# Editing a minibinder against a Campylobacter CheX-like protein

The site on this target, a chemotaxis phosphatase CheX-like domain-containing protein from an unclassified Campylobacter, posed a problem of mixed chemistry. Phenylalanines and leucines lay alongside aspartates and glutamates, so a binder had to cover nonpolar surface while leaving the carboxylates with water or polar partners.

Target sequence: MFRAVEDSIKHFFEEILKGKLTQREHIEGELYGAAIMLKSEIEGEFNFYLFFSKEVFEHFRLVFLQNVTFHEGDFCDLAKECANEIIGYAKMKLNEKGGDYVLGIPEYLGRVDFENFKLDRALTFDLNGALLRVGYKKI

Starting binder, 68 residues: SELSPGIASLFIRILLDHGYDRDATLETMIEVVRAHRAANGTEGEHDEEMVEALRELVDEVIEAWRRR

A model of the two together, with the target as the first chain:
Amino acid sequence: MFRAVEDSIKHFFEEILKGKLTQREHIEGELYGAAIMLKSEIEGEFNFYLFFSKEVFEHFRLVFLQNVTFHEGDFCDLAKECANEIIGYAKMKLNEKGGDYVLGIPEYLGRVDFENFKLDRALTFDLNGALLRVGYKKI
Amino acid sequence: SELSPGIASLFIRILLDHGYDRDATLETMIEVVRAHRAANGTEGEHDEEMVEALRELVDEVIEAWRRR
Repeated sequence: MFRAVEDSIKHFFEEILKGKLTQREHIEGELYGAAIMLKSEIEGEFNFYLFFSKEVFEHFRLVFLQNVTFHEGDFCDLAKECANEIIGYAKMKLNEKGGDYVLGIPEYLGRVDFENFKLDRALTFDLNGALLRVGYKKI
Repeated sequence: SELSPGIASLFIRILLDHGYDRDATLETMIEVVRAHRAANGTEGEHDEEMVEALRELVDEVIEAWRRR
């Protein structure tokens, strides 16, 4: 299950957003969070959490909308859509292999202190110097 | 690697929030998609169909954006 999420993160940031993604151990700074549920009757329910530095959103702007300056309201939509795209792609790949996963609706968490989130599993990435973390808590 | 409708709709909402009218939003989105296709080596393929799909998506997003 989590391998599909890792592959989806690489697909989204490297192929779609044309960034250079490397794995890191530590994350710091101000983060913006989104949550999305991934549910399976066989495997259980997983609350996915995605945490982005604002510099991840700046990468979006530089690649696609260079003439627009993002404000905090845009971060809400960006975080939720990233959650939907990343976990949704992973769901599709898992279901192609016989999984029964159903995706929930993304929820924006606002600015977060990731130290208040205890995750069962997580990965941290550097996207051209911008930090992000993706993980889950099983219910 | 094509831009998903979800990402395209997000960009349309951002442009509308920044004061772009319908025609400016559509023109910008066409440029965004053409640039992305050029980067992927698929520029020009089904371009007229892409433009029509964007026109429909922009109108759909505008309708939803006005109701919020």

All structures and changes in binding came from prediction, not measurement. Each variant was built on the running best and compared with it. Below, edited residues belong to the binder and their contact partners to the target.

## 1. Tyr20 to Phe

Tyr20, in a binder loop, only grazed target Asn67 and Val68. With Phe there, the variant ranked about the same and was not kept. The new ring rested on Val68, while binder His18 lost its hydrogen bond to the Thr69 backbone. The tyrosine hydroxyl appeared to contribute little.

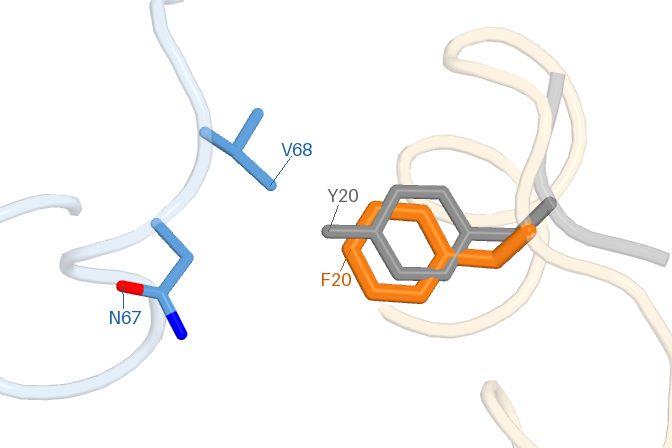
Tyr20 to Phe near target Asn67 and Val68, with the old side chain gray, the new one orange and target residues blue. The close-ups each come from a single predicted structure, whose polar contacts are dashed; the text goes by what most predictions agree on, which may be fewer bonds.

## 2. Ile7 to Leu

In helix 1, Ile7 lay against target Phe12 and Glu85. Its isomer Leu ranked better, and this variant became the running best. Leu7 kept the same partners, while binder Ile14 gained contact with Leu78 and His18 lost its bond to the Thr69 backbone. Moving the side-chain branch away from the backbone generally suits a helix, and may have helped this one settle against the target.

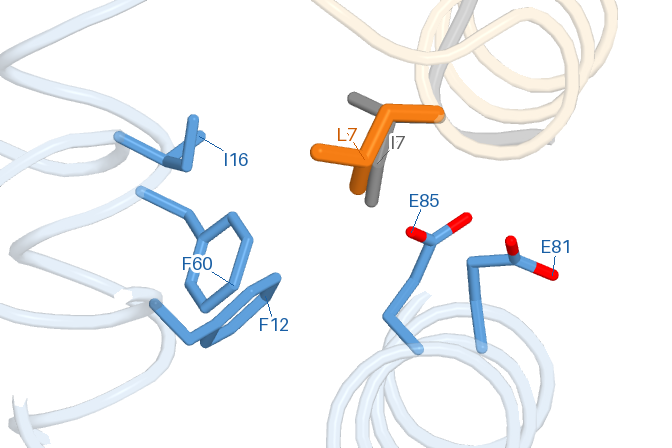
Ile7 to Leu among target Phe12, Ile16, Phe60, Glu81 and Glu85.

## 3. Phe11 to Met and Ile62 to Val

Phe11 in helix 1 touched target Phe60, Phe64 and Leu65, whereas Ile62 in helix 3 had no lasting target contact. Computed binding went up sharply, and both edits were carried forward.

Met11 met the same nonpolar patch. Binder Leu7 traded its packing against Glu85 for Phe60 and gained backbone hydrogen bonds to Glu81 and Glu85. Flexible methionine plausibly fitted where a rigid ring had been awkward, although its effect was not separated from that of Val62.

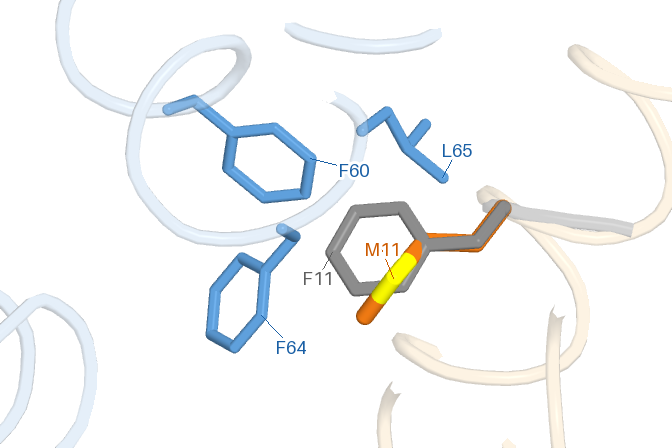
Phe11 to Met beside target Phe60, Phe64 and Leu65.

## 4. Leu3 to Phe and Leu7 to Ile

Leu3, in the binder's opening loop, touched target Phe64, and Leu7 touched Phe60 while its backbone bonded to Glu81 and Glu85. The calculation strongly disfavored the pair of edits. Phe3 stayed on Phe64 and Ile7 contacted Phe60 and Glu85, but the backbone bonds disappeared, as did binder His36's contact with Ile16. This agreed with the earlier preference for Leu over Ile, though Phe3 may have shared the cost.

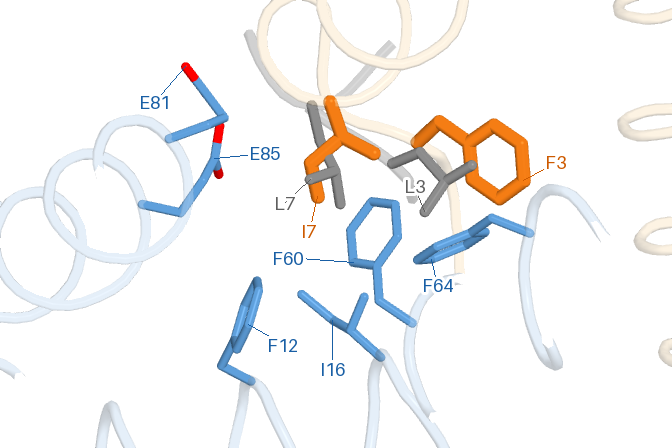
Leu7 to Ile and Leu3 to Phe, with target residues including Phe60, Phe64, Glu81 and Glu85.

## 5. Ser1 to Gly and Leu7 to Phe

The terminal Ser1 brushed target His11, Glu15 and Ile16, while Leu7 engaged Phe60, Glu81 and Glu85. This variant ranked far worse. Phe7 spread onto Phe12, Ile16, Leu17 and Phe64 as well, yet lacked the backbone hydrogen bonds, and binder Ile14 left Leu78. The larger ring may have displaced the helix despite touching more of the target; the part played by Gly1 was not isolated.

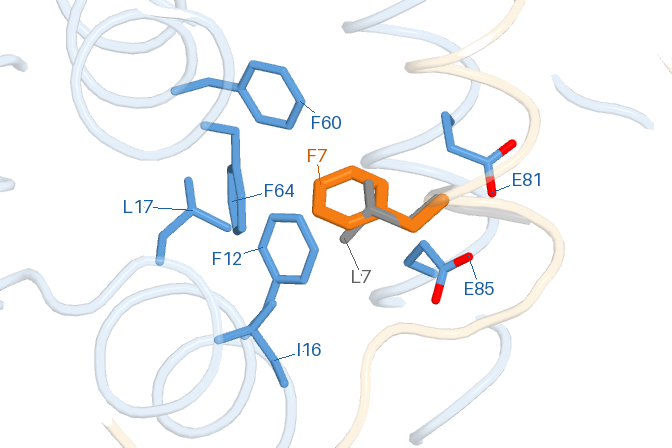
Leu7 to Phe among target Phe12, Ile16, Leu17, Phe60, Phe64, Glu81 and Glu85.

## 6. Ile14 to Arg

Ile14 in helix 1 sat against target Leu65, Phe70 and Leu78. Arg left computed binding essentially unchanged and was not adopted. It retained Phe70 and formed salt bridges with Asp74 and Asp77. Elsewhere in the binder, Arg13 paired with Asp77, Asp17 no longer lay close to those like charges, and Leu7 lost its bond to Glu81. Better electrostatics seemed to offset the lost packing and hydrogen bond.

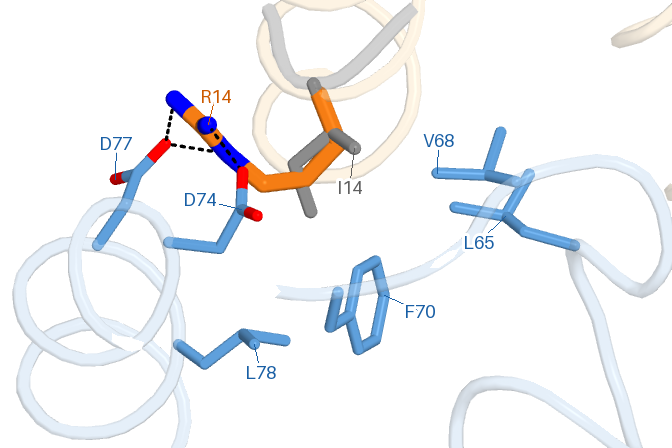
Ile14 to Arg with target Leu65, Val68, Phe70, Asp74, Asp77 and Leu78.

## 7. Ala39 to Tyr

Ala39 in helix 2 scarcely reached target Lys18. The Tyr variant ranked level with the running best, which stood. Its ring lay against Lys18, but contact with a flexible, charged side chain probably offered little.

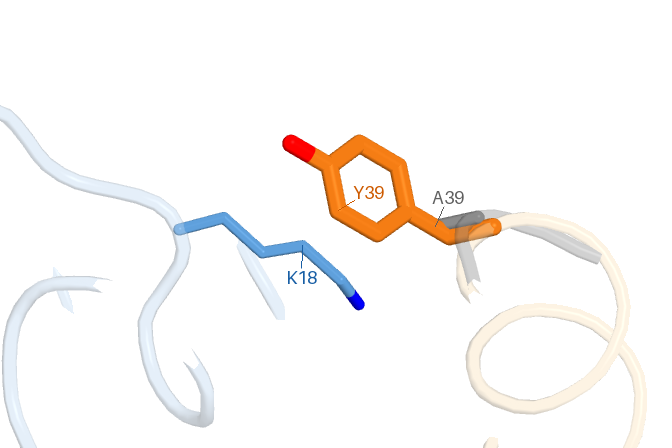
Ala39 to Tyr beside target Lys18.

## 8. Met11 to Arg

Met11 occupied the patch formed by target Phe60, Phe64 and Leu65. With Arg in its place, computed binding went down steeply. The binder could not be placed reliably, so no new contacts could be assigned. The likely cause was the cost of burying a charge among nonpolar side chains.

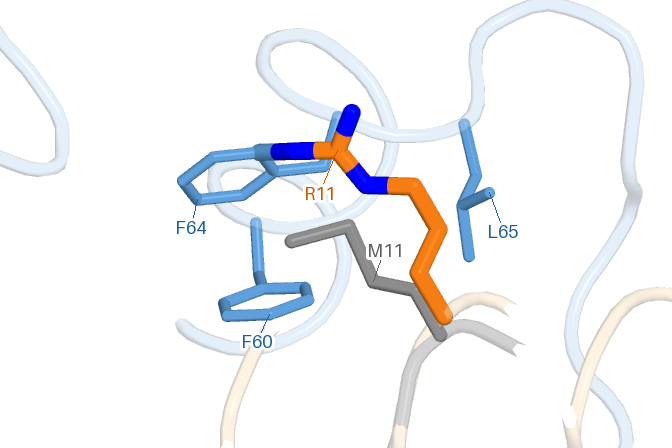
Met11 to Arg with target Phe60, Phe64 and Leu65.

## 9. Leu7 to Gln and Leu10 to Met

Both helix 1 leucines touched target Phe60, and Leu10 also met Asp77, Leu78 and Glu81. The variant ranked far worse. Met10 kept those partners, but Gln7 lost Phe60 and the backbone bond to Glu85, against which it now merely rested. Binder Ile14 left Leu65, while Arg13 gained Asp77 and His36 gained Phe64. A polar amide beside Phe60 was a plausible liability, although this pair alone could not establish that.

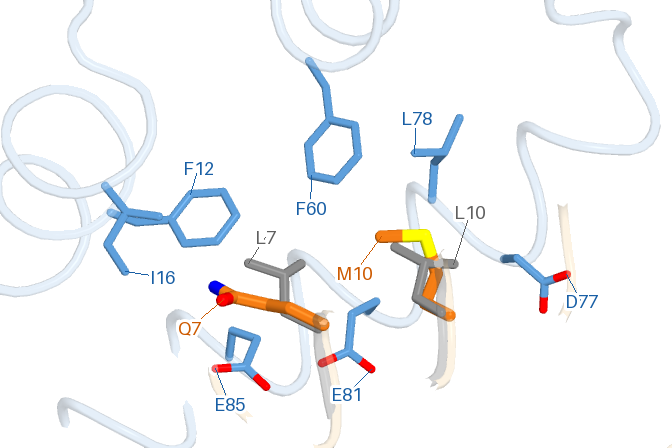
Leu10 to Met and Leu7 to Gln, with target residues including Phe60, Leu78, Glu81 and Glu85.

## 10. Glu2 to His and His18 to Phe

Glu2 in the opening loop made glancing contact with target Ile16. His18 in helix 1 touched Val68 and Asp74 and hydrogen-bonded to the latter. Together the edits were heavily disfavored by the calculation, and no dependable binding arrangement emerged. Phe cannot supply that hydrogen bond, which may explain the decline, but an effect of His2 could not be excluded.

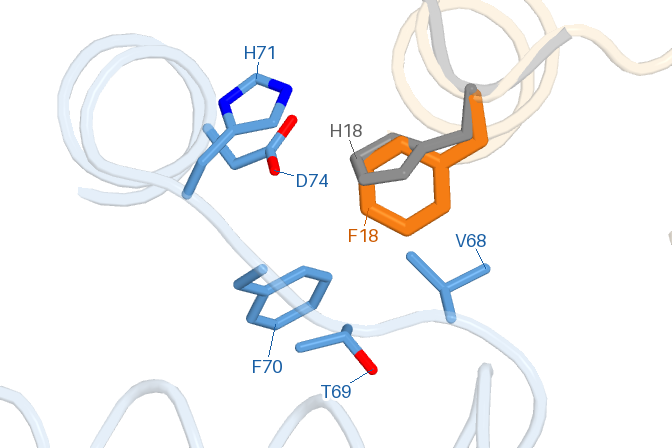
His18 to Phe, laid onto the earlier design's pose, near target Val68, Thr69, Phe70, His71 and Asp74.

## 11. Asn40 to Asp and His46 to Gly

Asn40 in helix 2 hydrogen-bonded to target Lys18, and the loop residue His46 had no persistent partner on the target. The ranking hardly moved, and neither edit was retained. Asp40 formed a salt bridge with Lys18, while binder Leu7 lost its bond to Glu81. Competition from water may have made the ion pair worth little more than the neutral bond.

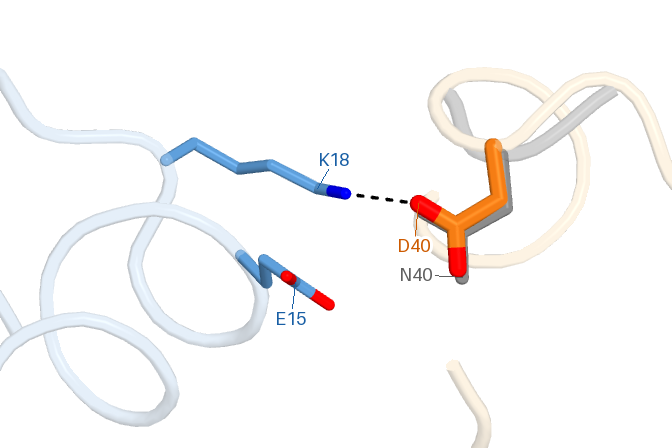
Asn40 to Asp near target Glu15 and Lys18.

## 12. Leu7 to Gln

Leu7, which touched target Phe60 and bonded through its backbone to Glu81 and Glu85, was now changed alone. Computed binding dropped a long way. Gln7 lay against Ile16 and Glu85, without the Phe60 contact or the backbone bonds. This edit was thus sufficient for a large loss, suggesting that leucine's nonpolar fit also positioned the backbone.

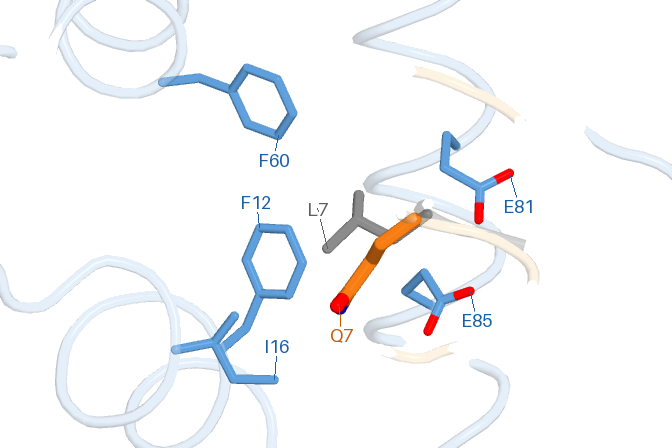
Leu7 to Gln among target Phe12, Ile16, Phe60, Glu81 and Glu85.

## 13. Tyr20 to Phe

In the running best, Tyr20 still lay at the fringe of target Asn67 and Val68. Phe again made no clear difference to the ranking and was left out. It settled on Val68 as before, reinforcing the inference that the hydroxyl was dispensable.

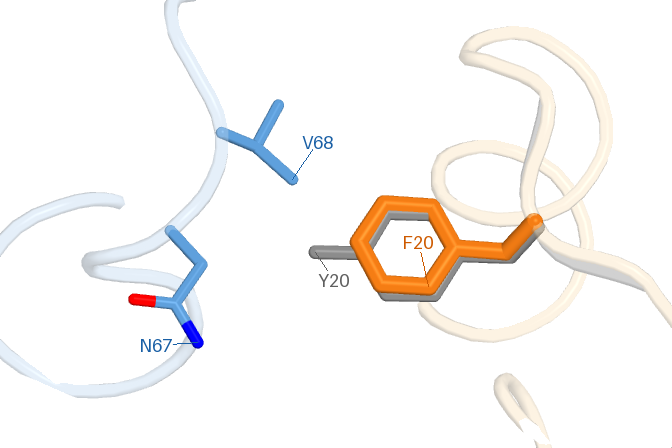
Tyr20 to Phe beside target Asn67 and Val68.

## 14. Glu63 to Ala and Arg67 to Ala

Neither of these helix 3 residues contacted the target consistently. The calculation was indifferent to their replacement, and the running best stood. The alanines also made no lasting contact, as expected for positions outside the interface.

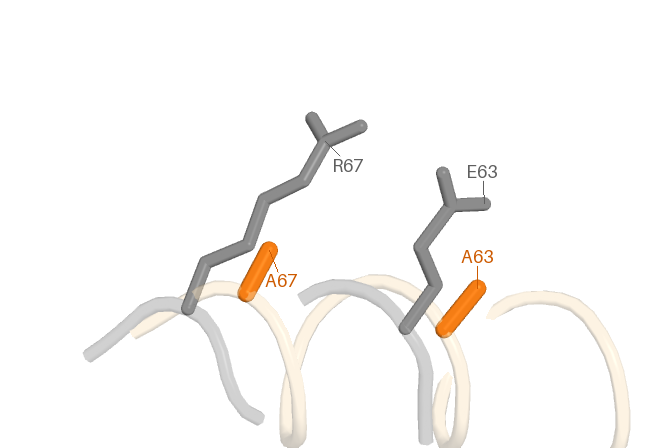
Glu63 to Ala and Arg67 to Ala, with no target residue near enough to draw.

## 15. Glu2 to Leu and Leu7 to Phe

Glu2 skimmed target Ile16, and Leu7 engaged Phe60, Glu81 and Glu85. The variant ranked far below the running best. Leu2 remained marginal, while Phe7 added Phe12 and Cys82 but lost the backbone bonds. Contacts shifted along helix 1: binder Ile14 exchanged Leu78 for Asp74, and His18 bonded to the Thr69 backbone instead of Asp74. A repeated loss with a different companion edit pointed to the bulk of Phe7, without isolating it.

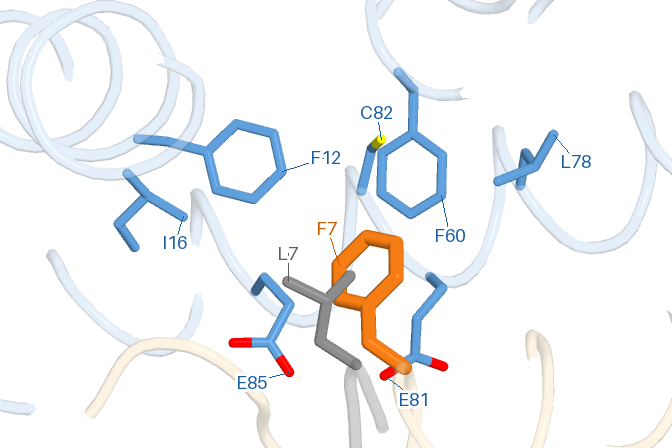
Leu7 to Phe, with target residues including Phe12, Phe60, Glu81, Cys82 and Glu85.

## 16. Leu10 to Ile and Ala39 to Thr

Leu10 contacted target Phe60, Asp77, Leu78 and Glu81, and Ala39 lightly touched Lys18. Computed binding went down. Ile10 lost Phe60, although Thr39 hydrogen-bonded to Lys18 and binder Arg13 paired with Asp77. The missing nonpolar contact may have outweighed the polar gains, but the edits were not tested separately.

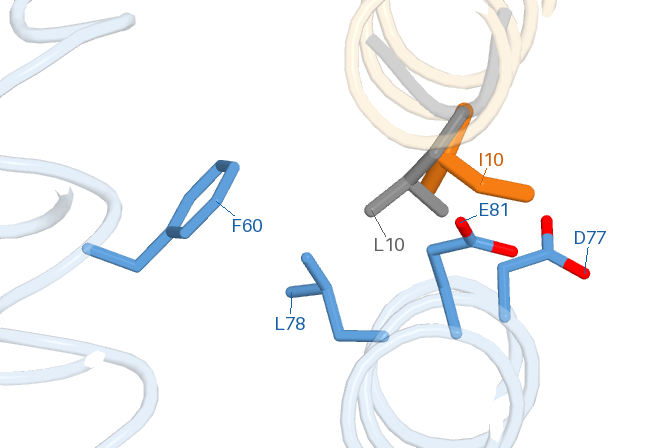
Leu10 to Ile with target Phe60, Asp77, Leu78 and Glu81.

## 17. Leu15 to Phe

Leu15 in helix 1 leaned on target Leu65. The calculation disfavored Phe here. The ring kept Leu65 and reached Val68, but binder Ile14 lost Leu78, suggesting that the added bulk disturbed neighboring packing.

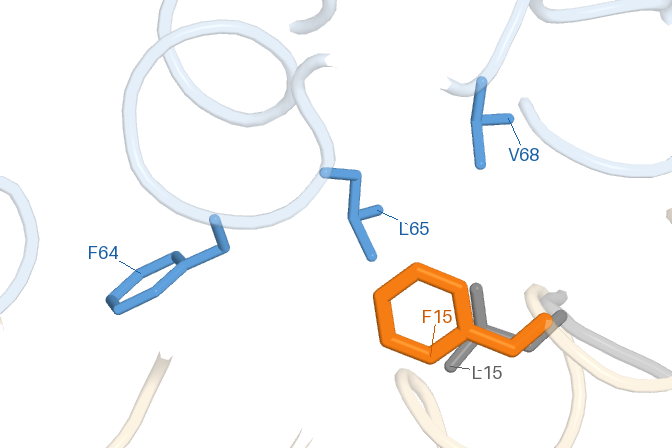
Leu15 to Phe beside target Phe64, Leu65 and Val68.

## 18. Ala39 to Asp

Ala39 lay just within reach of target Lys18. With Asp, computed binding held roughly steady, so Ala remained. The carboxylate only grazed the lysine and formed no salt bridge, which probably explained why the complementary charge added nothing.

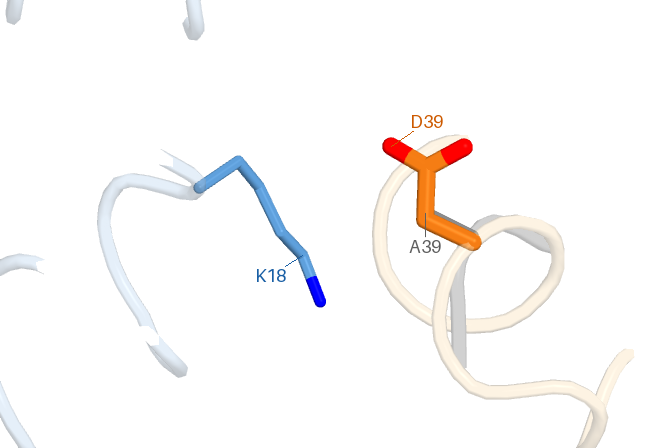
Ala39 to Asp near target Lys18.

## 19. Leu3 to Phe and His36 to Tyr

Leu3 rested on target Phe64, and His36 in helix 2 on Ile16. This variant ranked worse. Phe3 kept Phe64, while Tyr36 hydrogen-bonded to the Ile16 backbone and touched Lys18 and Phe64. Binder Leu7 lost its bond to Glu81. Crowding around Phe64 was possible, but the contacts did not clearly explain the decline.

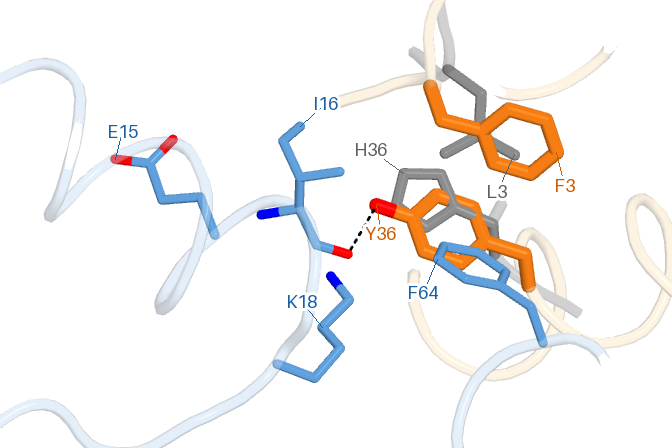
His36 to Tyr and Leu3 to Phe with target Glu15, Ile16, Lys18 and Phe64.

## The final design and the target's preferences

The overall best was variant 3, which carried Ile7 to Leu, Phe11 to Met and Ile62 to Val. It ranked far better than the start, and its interface was predicted with confidence.

Final sequence: SELSPGLASLMIRILLDHGYDRDATLETMIEVVRAHRAANGTEGEHDEEMVEALRELVDEVVEAWRRR

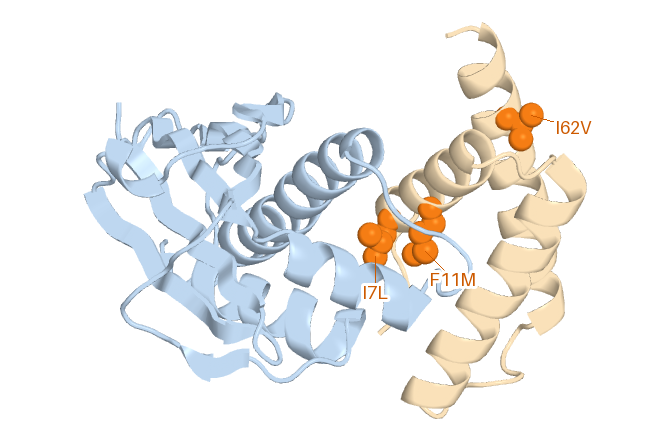
The final complex, with the target pale blue, the binder pale orange and side chains that differ from the start as orange spheres.

The predictions favored an interface carried by helix 1, with medium-sized nonpolar side chains at binder positions 7, 10, 11, 14 and 15 covering target Phe60, Phe64, Leu65, Phe70 and Leu78. Leu was preferred at position 7, where it combined Phe60 contact with backbone bonds to Glu81 and Glu85. Leu was also preferred at position 15 and, on evidence from paired edits, Leu at 10 and Met at 11. Position 14, within reach of the target's aspartates, also tolerated Arg.

Around this core, binder Leu3 and Val32 covered Phe64, and His36 touched Ile16. Binder Ser4, His18 and Asn40 supplied hydrogen bonds to Glu85, Asp74 and Lys18, respectively.

The calculation disfavored Ile or Gln at binder position 7, Arg at 11 and Phe at 15, along with every paired edit that put Phe at 3, 7 or 18. Added contacts with target Lys18 brought no predicted gain. Overall, the predictions favored preserving the fit of helix 1 over enlarging side chains to touch more of the target.